Tuning a minibinder against ribosomal protein uL30

The target is large ribosomal subunit protein uL30 from Mycobacterium kansasii: MSQLRITQVRSTIGARWKQRESLRTLGLRRIRHSVVREDNPQTRGLIAVVRHLVEVESTSVAATGGKTK

The starting design is a helical minibinder of 81 residues: QPYMSYAEIADALEIIYNRVKEKYKNGGEDDQDQVDQAKKHLDIFRMLANGEDVSQYFKSEEDLEEYYEQFQEDVEYDLNQ

Co-folded model of the target and the binder:
């Protein structure tokens, strides 16, 4: 399962209205806060609008992999 | 953390706008766009502080409230940079 960890690293002070709305749709409402979203075309499209305001990290952590209980 | 009034946010945005203007005075179109948007947000908060009508920028009172709350956090961060 591919997921993206998206962190808002710049403020919205210089953001266009559409960029502000894209951050809100991603769930990012404050600088230095992160969300985890599924890696899909909708999410990537939102990130493209705000690429200069966010940092994106891929995460591929299996939720229960490796445990044998 | 204390909440800032519309006037306090506008004062802070003026400081931040002047910093962004100087930082990007030789920047390209994308940098200039950021400077221009910072000025627009400053103007909106000045209008709010003066009791002027800002309804052209917002879809509802809730939209304005979210905008105000977002700038509380972002302005505080930018001032401390």
């Amino acid at each position: 399962m591919s997921q993206l960890r998206i962190t808002q690293v710049r403020s919205t002070i210089g953001a266009r209205w559409k960029q502000r709305e894209s951050l809100r749709t991603l769930g990012l409402r404050r600088i230095r806060h992160s969300v985890v979203r599924e890696d899909n075309p909708q999410t990537r499209g939102l990130i493209a609008v705000v690429r200069h305001l966010v940092e994106v990290e891929s995460t591929s952590v299996a939720a229960t992999g490796g445990k044998t209980k | 953390q204390p909440y800032m009034s519309y006037a306090e946010i506008a004062d802070a945005l003026e400081i931040i706008y002047n910093r962004v203007k100087e930082k990007y005075k030789n920047g390209g179109e994308d940098d200039q766009d950021q400077v221009d948007q910072a000025k627009k947000h400053l103007d909106i908060f000045r209008m709010l502080a003066n009791g002027e009508d800002v309804s052209q920028y917002f879809k509802s009172e809730e939209d304005l409230e979210e905008y105000y709350e977002q700038f509380q956090e972002d302005v505080e961060y930018d001032l401390n940079q």

The site comprises target Q8, the target loop from V9 to R16, target W17 and R20 on a helix, and target R29 to R32. It is rich in arginine, with hydrophobic surface at target I13 and I31. Below, any residue not marked as the target's belongs to the binder. All structures and binding effects are computed, with no experiments behind them. The starting design has no reliable predicted placement on the target, so its contacts are unknown.

Candidate 1 makes D31K, reversing a charge in helix 2. The mutation is predicted to be harmless but brings no gain, and is not kept. K31 finds no lasting partner on the target.

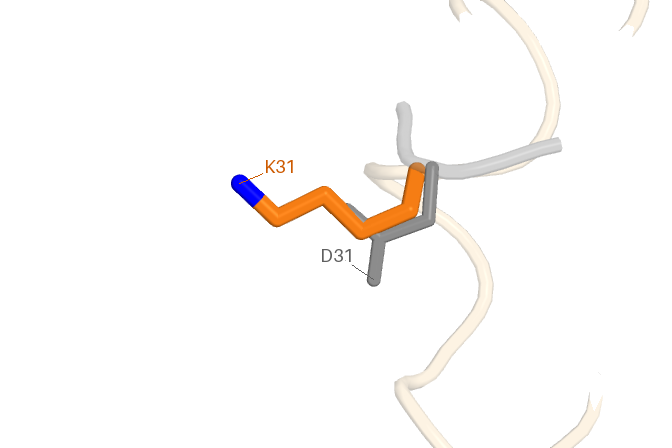
D31K, with the old side chain gray and the new one orange; target residues, blue in close-ups, are too distant to appear here. These views use one predicted model apiece and draw its polar contacts as dashes; the text follows the consensus of the predictions, so the two can differ.

Candidate 2 combines A38V in helix 2, Q56E in a loop and F71Q in helix 3. The set is computed to be unfavorable and is dropped. The binder still lacks a clear placement, so no contacts explain the loss.

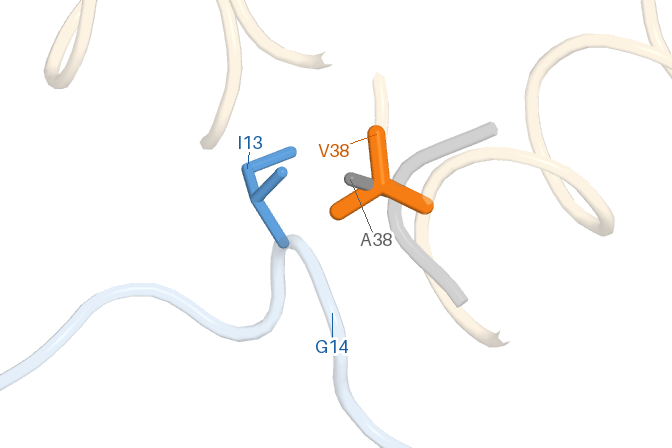
A38V beside target I13 and G14.

Candidate 3 replaces an acid in helix 3 with a small hydrophobic side chain, E76V. Predicted affinity hardly moves and the placement stays uncertain, leaving the start as the running best.

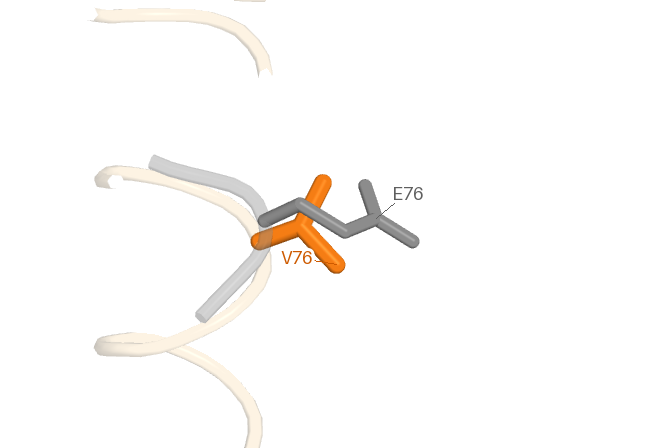
E76V, with no target residue near enough to draw.

Candidate 4 changes helix 3 with D63R, Y67V, E73D and Y77K. Together they are expected to hurt, and none is kept. Adding positive charge against an arginine-rich site may be costly, as may losing two aromatic rings, but there is no dependable complex to check.

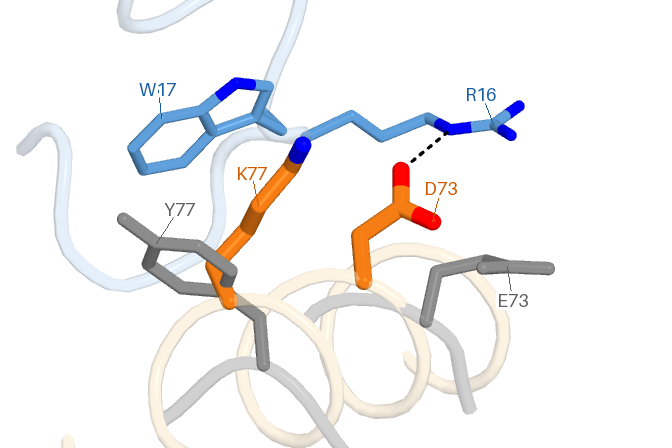
E73D and Y77K near target R16 and W17, with the old binder laid onto the new pose.

Candidate 5 carries H41Y in helix 2, K59R in a loop, and D74N and Y77F in helix 3. The computed effect is neutral, with docking still unresolved, and the start is retained.

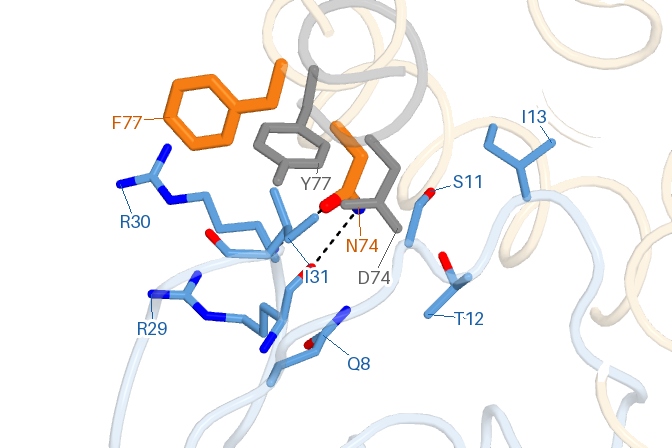
D74N and Y77F near target S11 to I13 and R29 to I31.

Candidate 6 removes a negative charge from helix 3 through E66Q. This is expected neither to help nor to hurt. No clear binding mode emerges, and E66 stays.

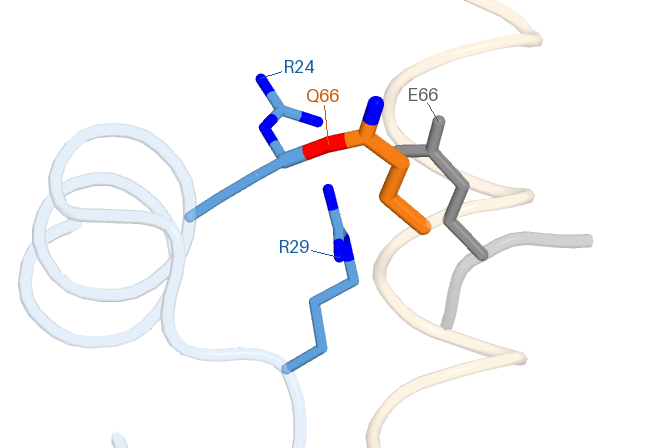
E66Q with target R24 and R29.

Candidate 7 joins D31K to E69L and E73D in helix 3. The combination is expected to enhance affinity and becomes the running best. The binder now has a defined placement, with D73 against target R30, while K31 and L69 make no consistent contact. Since D31K alone changes little, the helix 3 pair is the likelier cause, though their shares cannot be separated.

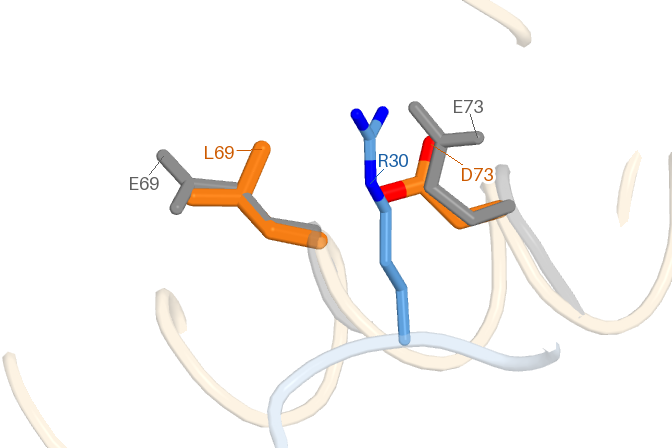
E73D and E69L beside target R30.

Candidate 8 makes Q34A, A38V, D63E and D73E. In the running best, Q34 grazes target G14, A38 rests on target I13, D63 forms salt bridges with target R20 and R24, and D73 meets target R30. The set is predicted to be harmful and is discarded. The placement becomes uncertain, perhaps because three contacting side chains grow at once.

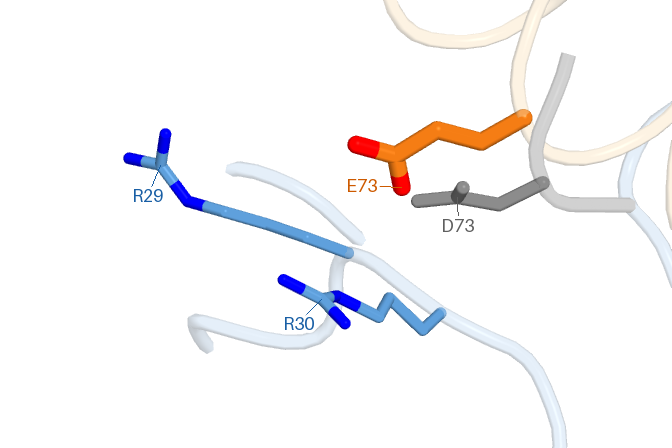
D73E with target R29 and R30.

Candidate 9 makes Q70E, at a helix 3 glutamine lying against target T12 and R29. It is expected to reduce affinity, so Q70 stays. The defined binding mode is lost despite the similar shape of the two side chains. Even near arginines, a partly buried acid may pay more for shedding water than it recovers.

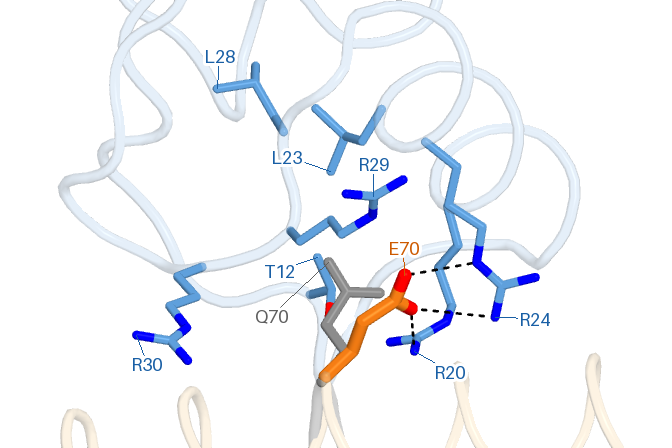
Q70E among target residues including T12, R20, R24 and R29.

Candidate 10 takes Q34A alone, trimming the helix 2 side chain that grazes target G14. This is computed to be favorable and joins the running best. The binder shifts, bringing A34 against target R16. D33 trades its salt bridge with target R16 for packing and gains a hydrogen bond to the backbone of target W17, while Q37 moves from target G14 and A15 to target W17. The small alanine probably lets helix 2 settle more snugly on the loop.

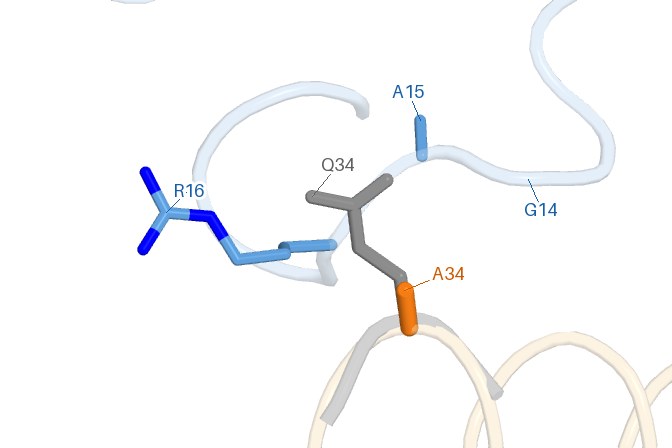
Q34A near target G14, A15 and R16, with the old binder laid onto the new pose.

Candidate 11 introduces Q37L where the glutamine leans on target W17. A large drop in affinity is predicted, and the mutation is rejected. The binder no longer docks reliably, suggesting that this spot needs the polar amide or cannot fit a side chain that branches earlier.

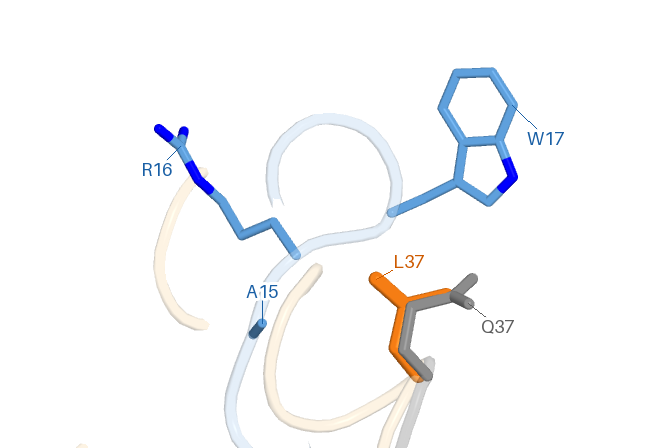
Q37L near target A15, R16 and W17, with the variant laid onto the earlier pose.

Candidate 12 combines A12G, A38V, L69E and D73E. A12 in helix 1 has no regular target partner, A38 brushes target I13, L69 brushes target R30, and D73 now forms a salt bridge with that arginine. The set is computed to be strongly unfavorable and is dropped. The placement is lost; glycine may weaken the helix, or the other mutations may disturb the fit.

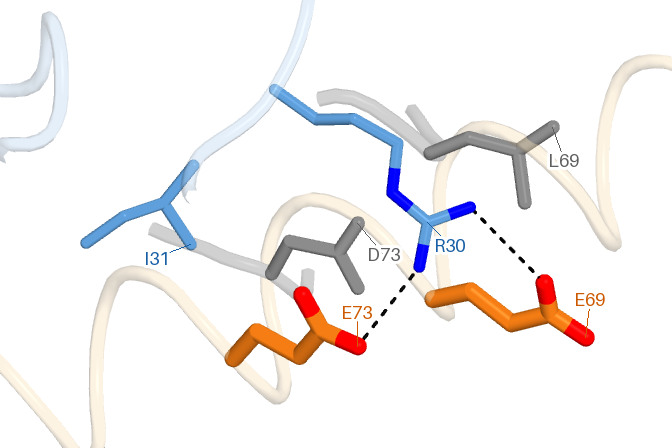
D73E and L69E beside target R30 and I31.

Candidate 13 isolates F71Q, replacing a ring that sits against target I13 and R20. It is expected to hurt badly, and the running best stands. No clear binding mode survives, which suggests that the ring is a hydrophobic anchor in this design.

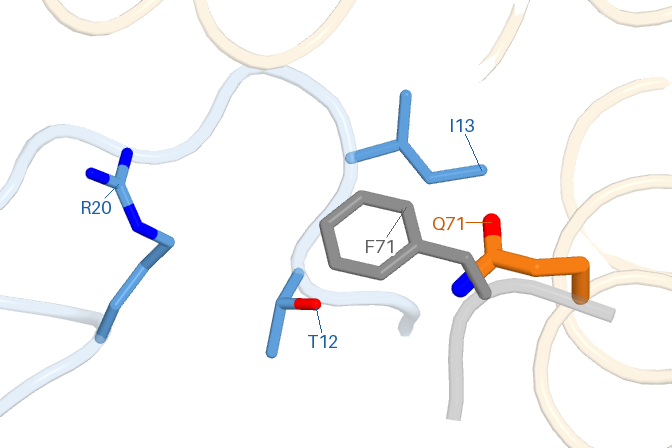
F71Q with target T12, I13 and R20.

Candidate 14 makes I16N, D33N and A34V. I16 in helix 1 contacts target I13, both D33 and A34 touch target R16, and D33 also hydrogen bonds to the backbone of target W17. The trio is predicted to be very harmful and is not kept. Docking becomes unreliable, possibly through lost hydrophobic contact, lost charge or crowding at position 34.

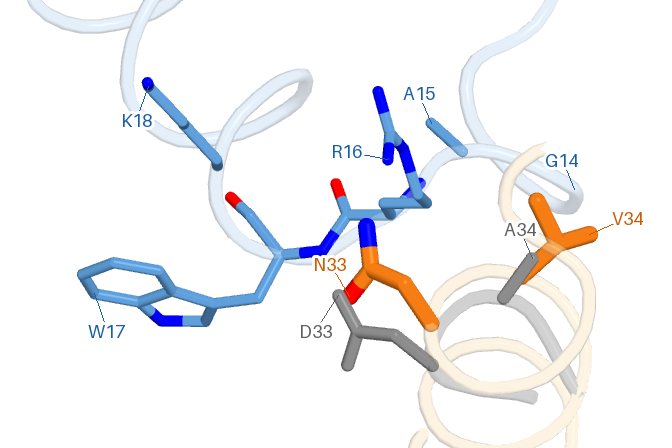
D33N and A34V near target G14 to K18, with the variant laid onto the earlier pose.

Candidate 15 brings together D30E, M47R, F71Q and D74N. In helix 2, D30 just reaches target R16 and M47 has no lasting target contact. F71 lies on target I13 and R20, while D74 touches target S11 and I13 and hydrogen bonds to target T12. The set is expected to enhance affinity greatly and becomes the running best.

The longer E30 lies against target R16, R47 remains unengaged, Q71 only skims target I13, and N74 preserves the aspartate's contacts. Elsewhere, Y24 gains a hydrogen bond to the backbone of target G14, and D33 moves its packing from target R16 to target W17 and forms a salt bridge with target R20. L13 loses touch with target I13, as does Q37 with target W17. The new polar contacts may offset the missing ring, but no single mutation can take the credit.

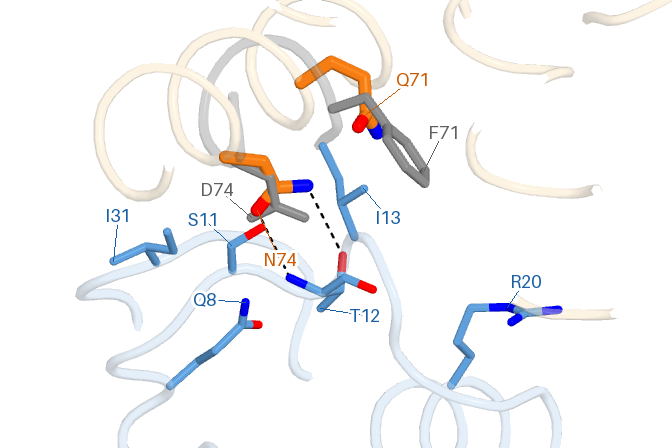
D74N and F71Q among target residues including S11, T12, I13 and R20.

Candidate 16 makes A34R, L69Y, Q70N and D78P. A34 now sits against target G14 and L69 against target R30; Q70 hydrogen bonds to the backbone of target R29, and D78 to target S11. Computed to be highly unfavorable, the set is discarded. The placement is lost, plausibly because arginine crowds the loop, asparagine falls short of its partner, or proline distorts helix 3.

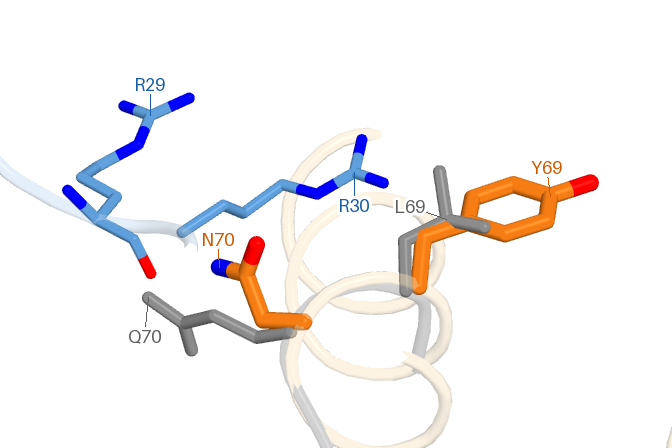
L69Y and Q70N near target R29 and R30, with the variant laid onto the earlier pose.

Candidate 17 tests L69Y alone, at the leucine resting on target R30. It is predicted to be harmless without being helpful, so leucine stays. The tyrosine makes only glancing contact with that arginine. This tolerance points to the other mutations as the likelier trouble in candidate 16.

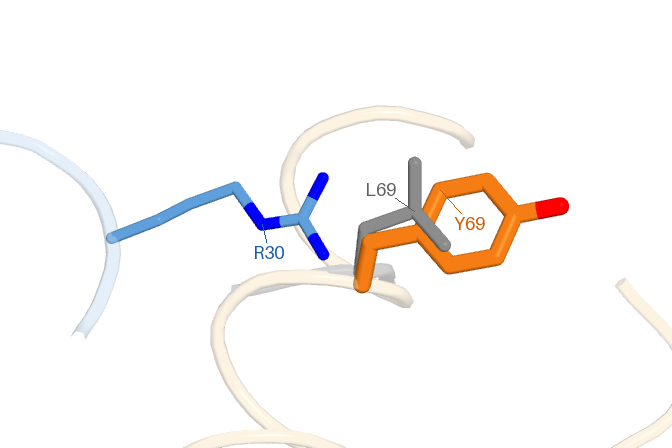
L69Y beside target R30.

The best design overall is candidate 15, predicted to bind far better than the start: QPYMSYAEIADALEIIYNRVKEKYKNGGEEKQDAVDQAKKHLDIFRRLANGEDVSQYFKSEEDLEEYYLQQQDNVEYDLNQ

It carries D30E, D31K, Q34A, M47R, E69L, F71Q, E73D and D74N, and its interface is modelled with confidence.

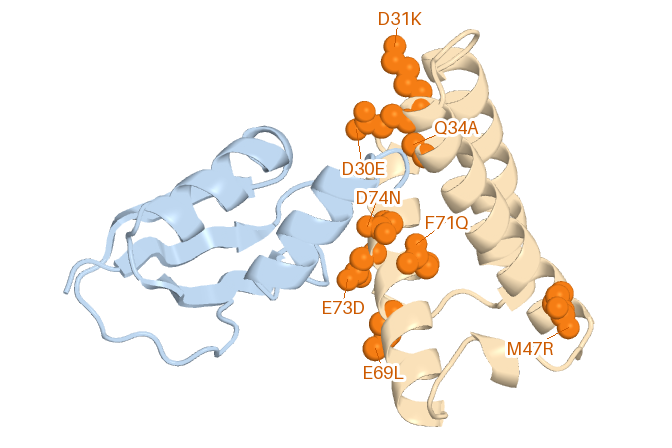
The final complex, with the target pale blue, the binder pale orange and the side chains that differ from the start as orange spheres.

The predictions favor a binder that meets the target's arginines with well-placed acids: E30 at target R16, D33 at target R20, E66 at target R29 and D73 at target R30. Not all are necessarily essential, and the extra acid of Q70E is unfavorable. Around target I13 and G14, they favor hydrophobic I16 and V20 and a small alanine at 34, with aromatic Y77 covering target R10, S11 and I31. Polar side chains secure the loops through hydrogen bonds: Y24 to target G14, Q70 to target R29, N74 to target T12 and D78 to target S11.

Glutamine is preferred to leucine at 37 and to glutamate at 70, while 69 accepts leucine or tyrosine. Losing F71 is tolerated only alongside other changes. On the weaker evidence of grouped mutations, the predictions also argue against bulk at 34 or 38, a polar residue at 16, a longer acid at 73 and proline at 78.